Biochemist: Which surface of the target does the binder cover? The target is the protein component of ribonuclease P from Campylobacter majalis, and the binder is a 72-residue minibinder.

Target sequence: MGFESLKDSKEFSLVYKEAKKWHSDVCVLFYKPSQENKIAVVASKKVGKAVVRNKSKRLLKSAFVSIARDGLVSQGTYVMIAKGGLDNFSFVNILKSLKWSMKKLGCLR

Starting binder: NKEKEKKIKELKELLNLLIEIFIEIVEDFAEQAKETNSKKEKKKLYESIDAVTAVFTEPMEDLIKKIEKLQQ

The two are predicted to dock like this:
């Protein structure tokens, strides 16, 4: 299952307004059902400097892609707000936390 | 001029929308934090509020600056 990057600011606003959301150790996950599959990971300056922010985004995006490849994820738009300290988590633990959040939102079987 | 005024109106509408969304998310997490007896869960909720606040503050500040520049 393939996901396109979400880049439009108005689409971000619609997701934040209409999405279901869940908090976890690694991110705040927003999910809005849609006929298109889109993903974004957002990391503010509170997460760290640019190198840390980019690594955090890659870790979360890689975890999501792995879950989507191995499982049944719902169609729609996913936005993840990264929390600080992701580089202190093992990838396995990032996967577990993200899977839990997706199950809580009903978007992973 | 009319184009400038239309742009200012669009930016203000977007800013108000972001503020409204931000408040709703924060109030939802804060209410959940009041209702849970778990110190670990409260901590996760307040950390989530901090993360959302940081993400929303940046575009809101950018919008405010754009509006101010156009009004000069």
């Amino acid at each position: 299952m393939g996901f396109e990057s979400l880049k439009d600011s108005k689409e971000f606003s619609l997701v934040y307004k209409e999405a279901k959301k869940w908090h976890s150790d690694v991110c705040v996950l927003f999910y809005k059902p849609s006929q298109e599959n889109k993903i974004a990971v957002v990391a503010s300056k509170k997460v760290g400097k640019a190198v840390v922010r980019n690594k955090s985004k890659r870790l979360l995006k890689s975890a999501f892609v792995s879950i989507a490849r191995d499982g049944l994820v719902s169609q729609g738009t996913y936005v993840m707000i990264a929390k600080g300290g992701l580089d202190n988590f093992s990838f396995v633990n990032i996967l577990k936390s993200l899977k839990w959040s997706m199950k809580k939102l009903g978007c992973l079987r | 001029n009319k184009e400038k005024e239309k742009k200012i109106k669009e930016l203000k509408e977007l800013l108000n929308l972001l503020i409204e969304i931000f408040i709703e998310i924060v109030e939802d997490f804060a209410e959940q934090a009041k209702e849970t007896n778990s110190k670990k869960e409260k901590k996760k909720l307040y950390e989530s509020i901090d993360a959302v606040t940081a993400v929303f503050t940046e575009p809101m500040e950018d919008l405010i600056k754009k509006i101010e520049k156009l009004q000069q």

Structural biologist: Two binder helices lie across a lysine-rich face. It includes a target helix bearing Ser13 and Tyr16, strands bearing Lys21, His23, Val28, Phe30, Val42 and Ile81, and edges formed by Lys45, Lys46 and Lys83. All structures and binding outcomes here are predictions from modeled complexes, not measurements.

Biochemist: Each variant is built on the best design so far and compared with it. What does Leu17 to Glu do in the binder's first helix?

Structural biologist: It is predicted to be helpful, and it is kept. Leu17 only grazes the target's Ser13 and Lys17, and Glu17 has no lasting contact, so contacts don't explain the gain. An acid may simply suit the positively charged surroundings.

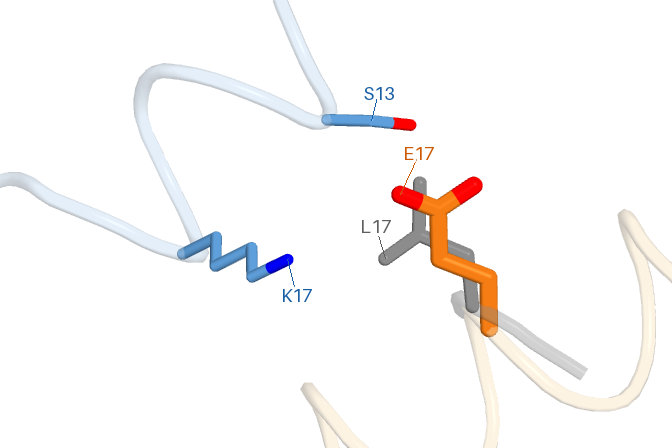
Leu17 to Glu near target Ser13 and Lys17, with the old side chain gray, the new one orange and target residues blue. Here and below, any dashes link polar atoms that lie close in one sampled model; the text follows the consensus of the predictions, so the two can differ.

Biochemist: What about Leu45 to Ser, in the second helix?

Structural biologist: The calculation disfavors it. Leu45 rests against the target's His23, which the small serine hardly reaches. The binder's Gln32 and Ser48 gain hydrogen bonds to His23 while Glu41 loses its own, but that rearrangement apparently cannot replace a nonpolar cover for the ring.

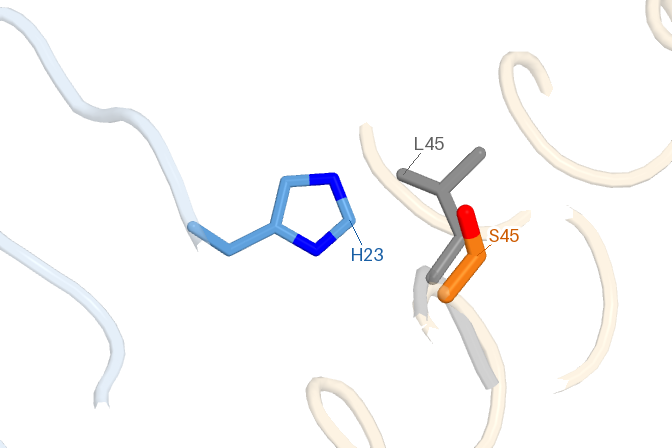
Leu45 to Ser beside target His23.

Biochemist: And Ser48 to Gln, one turn along?

Structural biologist: That is predicted to be very harmful. Ser48 hydrogen-bonds to the target's Lys83, whereas the glutamine variant cannot be placed on the target with confidence. The longer side chain may not fit, though its contacts are unknown.

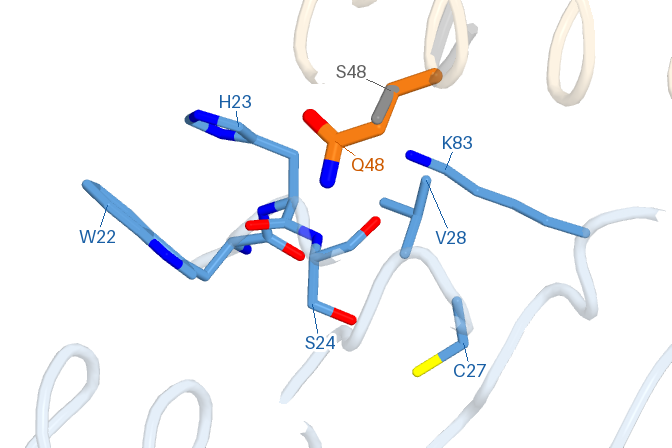
Ser48 to Gln, laid onto the earlier design's pose, with target Trp22, His23, Ser24, Cys27, Val28 and Lys83.

Biochemist: How does Glu47 to Asp fare?

Structural biologist: It is predicted to be harmless but brings no gain, so Glu47 stays. Glutamate brushes the target's Lys83, and aspartate sits more closely against it. Both carry the same charge, which may be why little changes.

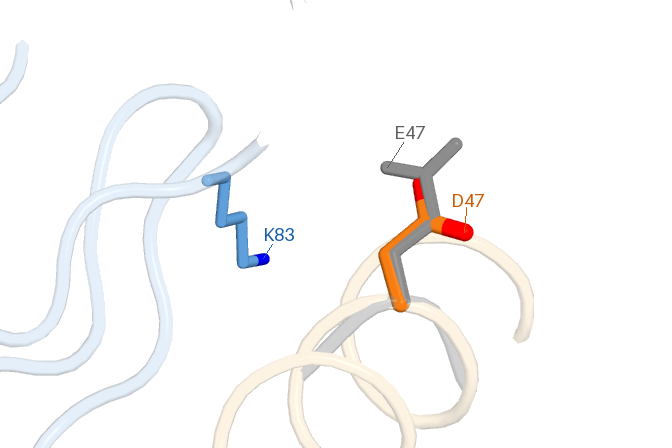
Glu47 to Asp beside target Lys83.

Biochemist: Suppose Ile25 to Leu, Ala54 to Gly and Val55 to Met come together.

Structural biologist: The combination is strongly disfavored by the calculation. In the first helix, Leu25 keeps isoleucine's contacts with the target's Lys21 and Phe30. In the second, Gly54 largely gives up alanine's packing on Lys46, while Met55 extends beyond valine's partners, Val42 and Ile81, to Ala43 and Ser44. Glycine may loosen the helix and methionine may crowd the site, but no single substitution can be blamed.

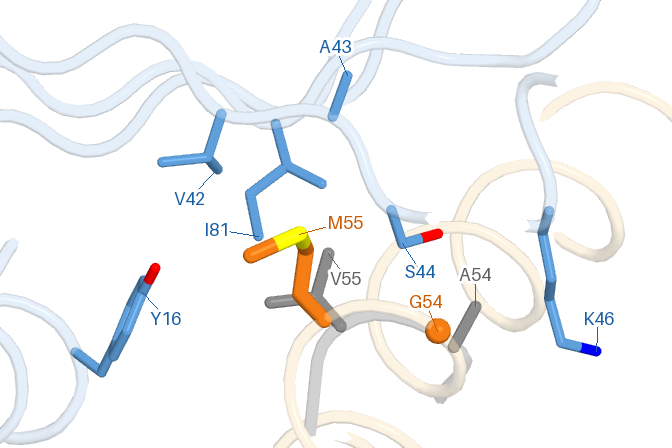
Val55 to Met and Ala54 to Gly, with target Tyr16, Val42, Ala43, Ser44, Lys46 and Ile81.

Biochemist: What happens with Ile21 to Ala, Glu41 to Ala and Glu58 to Gln?

Structural biologist: Together they are predicted to be harmful. Ala21 keeps the target's Tyr16 and Lys17 but loses Ser13. Ala41 drops both the hydrogen bond and the packing with His23. Gln58 loses glutamate's contact with Ser44 and its hydrogen bond to the Lys45 backbone. New contacts from the first helix to Ser9 and Ser13 apparently fail to compensate, and the individual costs cannot be separated.

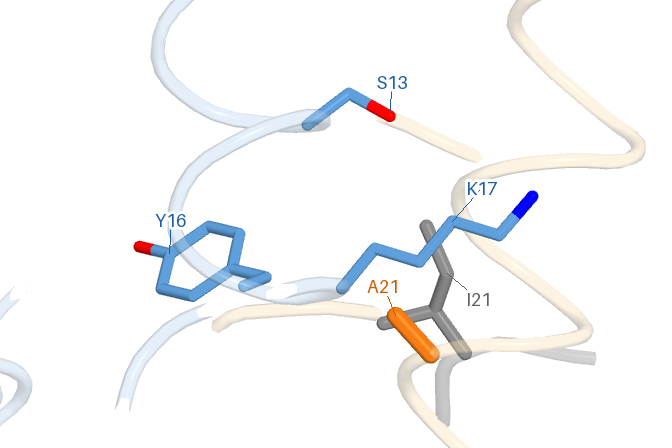
Ile21 to Ala, with target Ser13, Tyr16 and Lys17.

Biochemist: Does Phe56 to Tyr, in the second helix, make a difference?

Structural biologist: A large one, and it is predicted to be harmful. Phe56 lies against the target's Tyr16, but with tyrosine there is no reliable model of the complex. Perhaps the added hydroxyl lacks room or a polar partner.

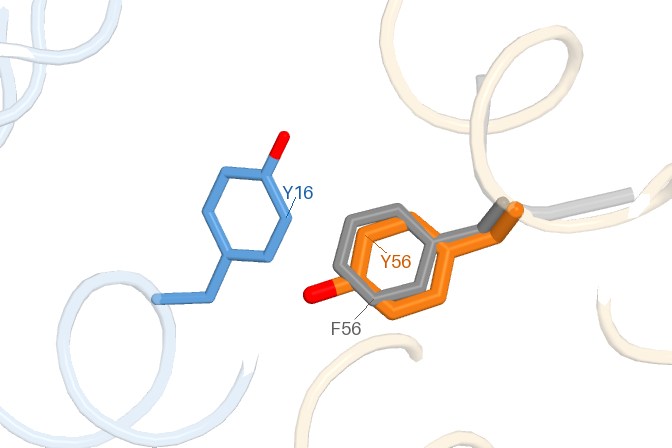
Phe56 to Tyr beside target Tyr16.

Biochemist: How about Ala54 to Leu?

Structural biologist: The calculation disfavors it. Leucine keeps alanine's contact with the target's Lys46 and adds Ser44, but the binder's Asp50 loses its salt bridge to Lys46. The extra bulk may displace the lysine.

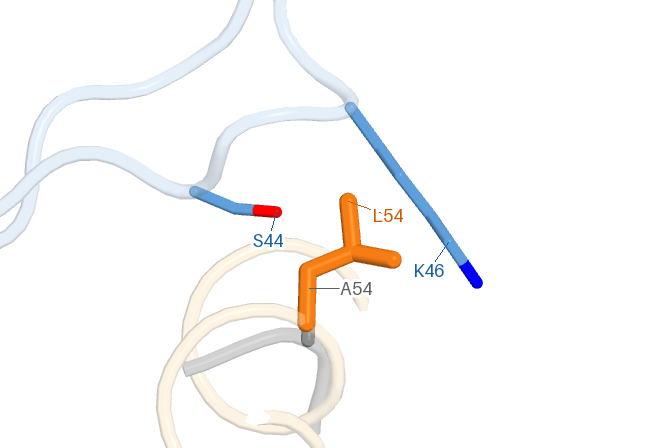
Ala54 to Leu, with target Ser44 and Lys46.

Biochemist: And Glu47 to Trp?

Structural biologist: It is predicted to be harmful. Tryptophan lies against the target's Lys83, which glutamate only skims. Aspartate makes that contact without penalty, so the likelier cause is the added bulk or the loss of negative charge beside a lysine.

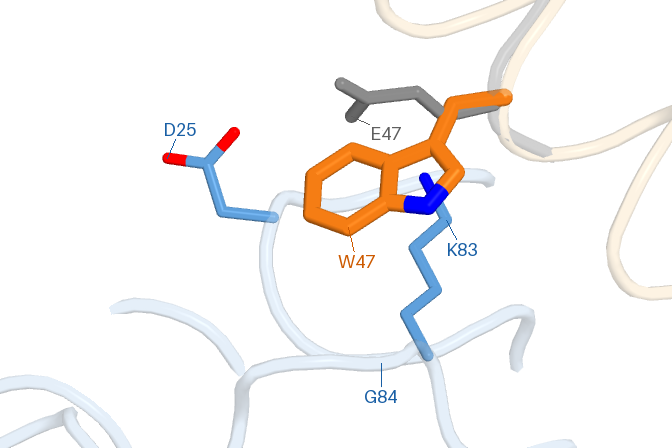
Glu47 to Trp, with target Asp25, Lys83 and Gly84.

Biochemist: What does Pro59 to His do, later in that helix?

Structural biologist: This variant is favored by the calculation and becomes the best design so far. Proline has no persistent target contact, whereas histidine both packs against the target's Tyr16 and hydrogen-bonds to it. Removing proline may also steady the helix. Elsewhere, the binder's Leu14 gains Ser9 and Lys10, and Leu18 gains Ser13 as Ile21 loses it.

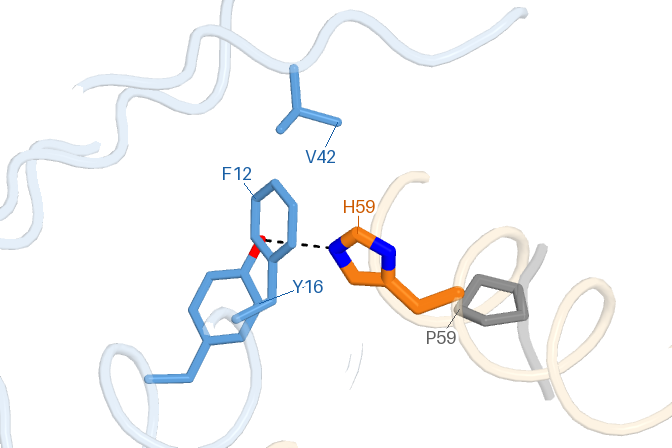
Pro59 to His, with target Phe12, Tyr16 and Val42.

Biochemist: What about Asp50 to Glu?

Structural biologist: The prediction is that it is harmless, with no advantage, so Asp50 remains. In this design aspartate only just reaches the target's Lys46, while the longer glutamate rests against it. Either acid seems adequate there.

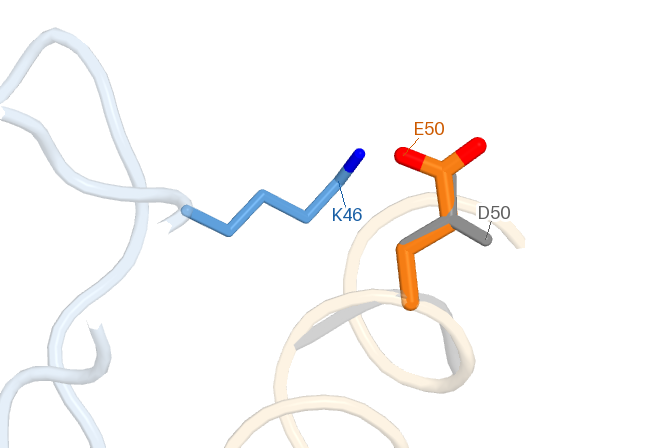
Asp50 to Glu beside target Lys46.

Biochemist: In the first helix, how does Leu18 to Phe fare?

Structural biologist: It is predicted to be helpful and is carried forward. Leucine contacts the target's Ser13, while phenylalanine spans Ser9, Ser13 and Tyr16. The broad ring probably covers that helix more fully. The binder's Glu17 also gains a salt bridge to Lys10, and Ile21 regains Ser13.

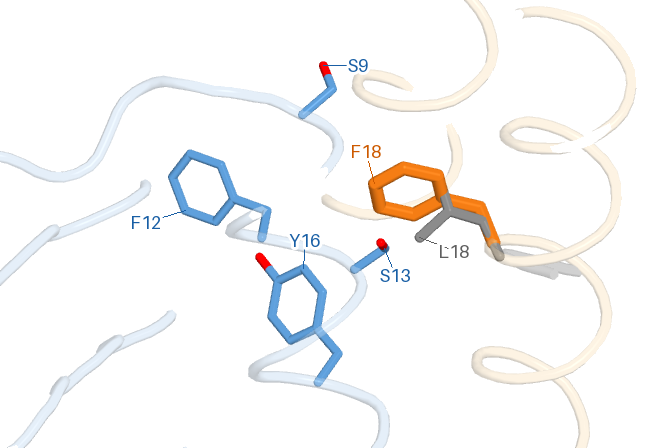
Leu18 to Phe, with target Ser9, Phe12, Ser13 and Tyr16.

Biochemist: And Leu14 to Tyr, a turn earlier?

Structural biologist: The calculation disfavors that one. Leucine nestles against the target's Ser9 and Lys10, but tyrosine only brushes Ser9 and Ser13. The binder's Glu17 loses its salt bridge, and Phe18 loses both serines. Despite new contacts along the second helix, the larger ring seems to unseat its neighbors.

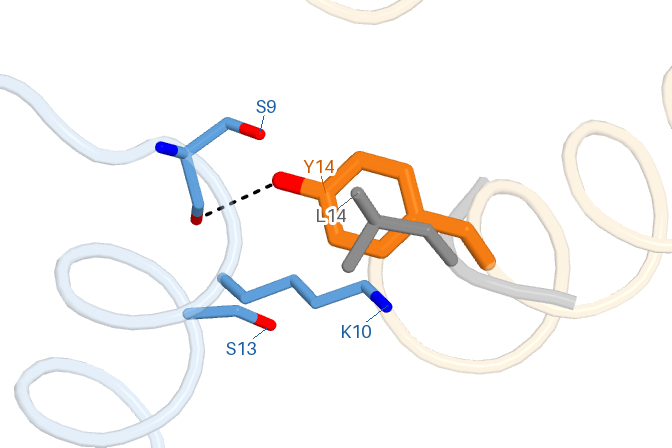
Leu14 to Tyr, with target Ser9, Lys10 and Ser13.

Biochemist: What comes of combining Ile21 to Thr, Phe22 to Gly and Glu47 to Asp?

Structural biologist: The set is predicted to be helpful, and all three are kept. Thr21 retains the target's Tyr16 but gives up Ser13 and Lys17. Position 22 has no stable target contact either way, and Asp47 moves closer against Lys83. The binder's Phe18 now reaches Phe12, and Glu17 trades its Lys10 salt bridge for a hydrogen bond to Ser13. Smaller side chains may let the first helix settle differently. Asp47 alone made no difference earlier, and the other two are not isolated, so the credit stays with the group.

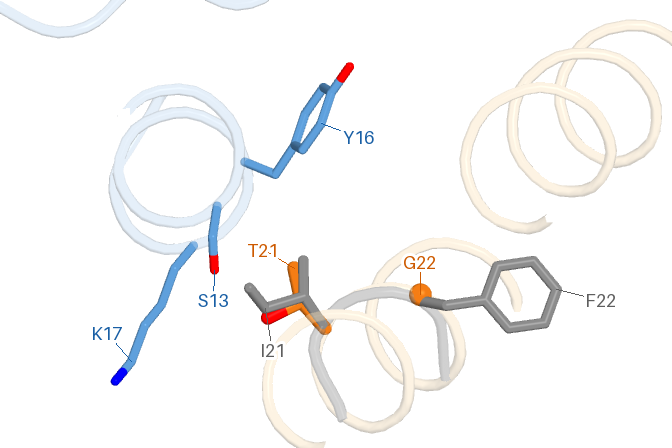
Ile21 to Thr and Phe22 to Gly, with target Ser13, Tyr16 and Lys17.

Biochemist: What does Glu58 to Asn do?

Structural biologist: The calculation neither favors nor disfavors it, and Glu58 stays. Glutamate lies against the target's Ser44 and hydrogen-bonds to the Lys45 backbone, while the shorter asparagine only grazes both. Those contacts seem to add little.

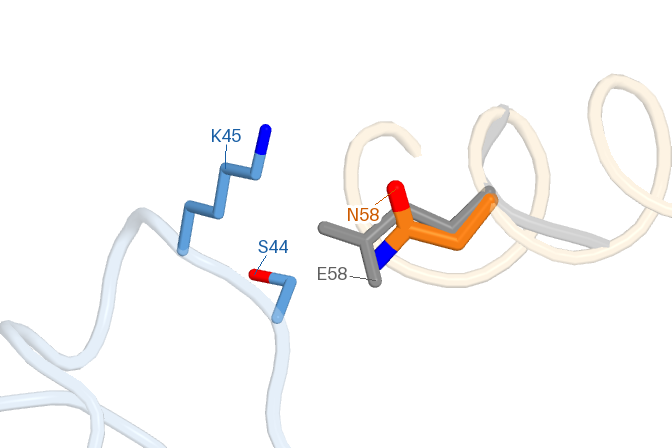
Glu58 to Asn, with target Ser44 and Lys45.

Biochemist: And Glu58 to Thr?

Structural biologist: It too is predicted to be harmless, without improving on glutamate. Threonine makes no lasting contact with the target, which again suggests that the bond to Lys45 is dispensable.

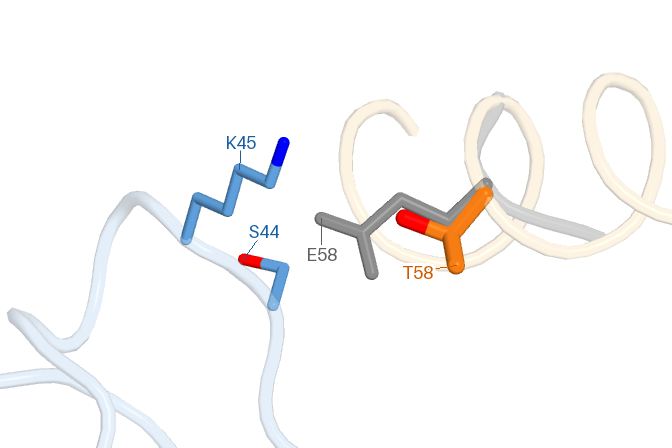
Glu58 to Thr, with target Ser44 and Lys45.

Biochemist: Which design is best overall?

Structural biologist: The one carrying Leu17 to Glu, Leu18 to Phe, Ile21 to Thr, Phe22 to Gly, Glu47 to Asp and Pro59 to His. The calculation strongly favors it over the start, and its interface is modeled with confidence.

Final binder: NKEKEKKIKELKELLNEFIETGIEIVEDFAEQAKETNSKKEKKKLYDSIDAVTAVFTEHMEDLIKKIEKLQQ

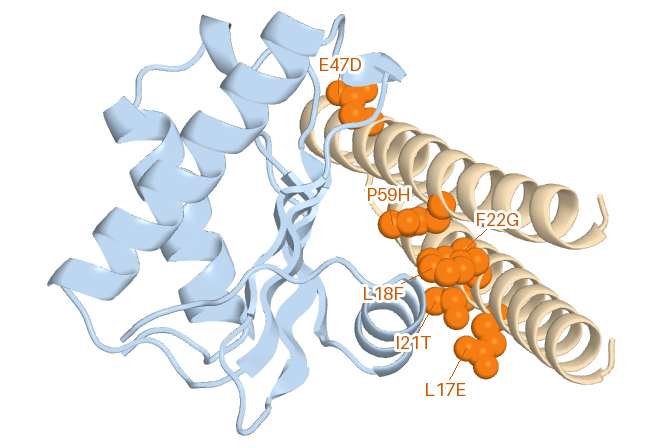
The final complex, with the target pale blue, the binder pale orange and side chains that differ from the start as orange spheres.

Biochemist: So what does this target want from a binder?

Structural biologist: The predictions favor rings around the target's Phe12 and Tyr16, supplied by the binder's Phe18, Phe56 and His59, with leucine at position 14 alongside. Nonpolar side chains cover the strands: Ile25 on the target's Phe30, Phe29 on Val28, Leu45 on His23, and Val55 on Val42 and Ile81. Phe29 is never varied, and Ile25 and Val55 change only within a group, so their preferences are less certain.

Small side chains are favored at binder position 48, where serine bonds to the target's Lys83, and at 54, where alanine meets Lys46. Acids suit the lysine-rich rim, with Asp28 facing the target's Lys21, Asp47 facing Lys83 and Asp50 facing Lys46. Glutamate is also preferred to leucine at 17, while 58 tolerates shorter polar residues.

The predictions argue against tyrosine at 14, tryptophan at 47, leucine at 54 and serine at 45, and most strongly, among single substitutions, against glutamine at 48 and tyrosine at 56.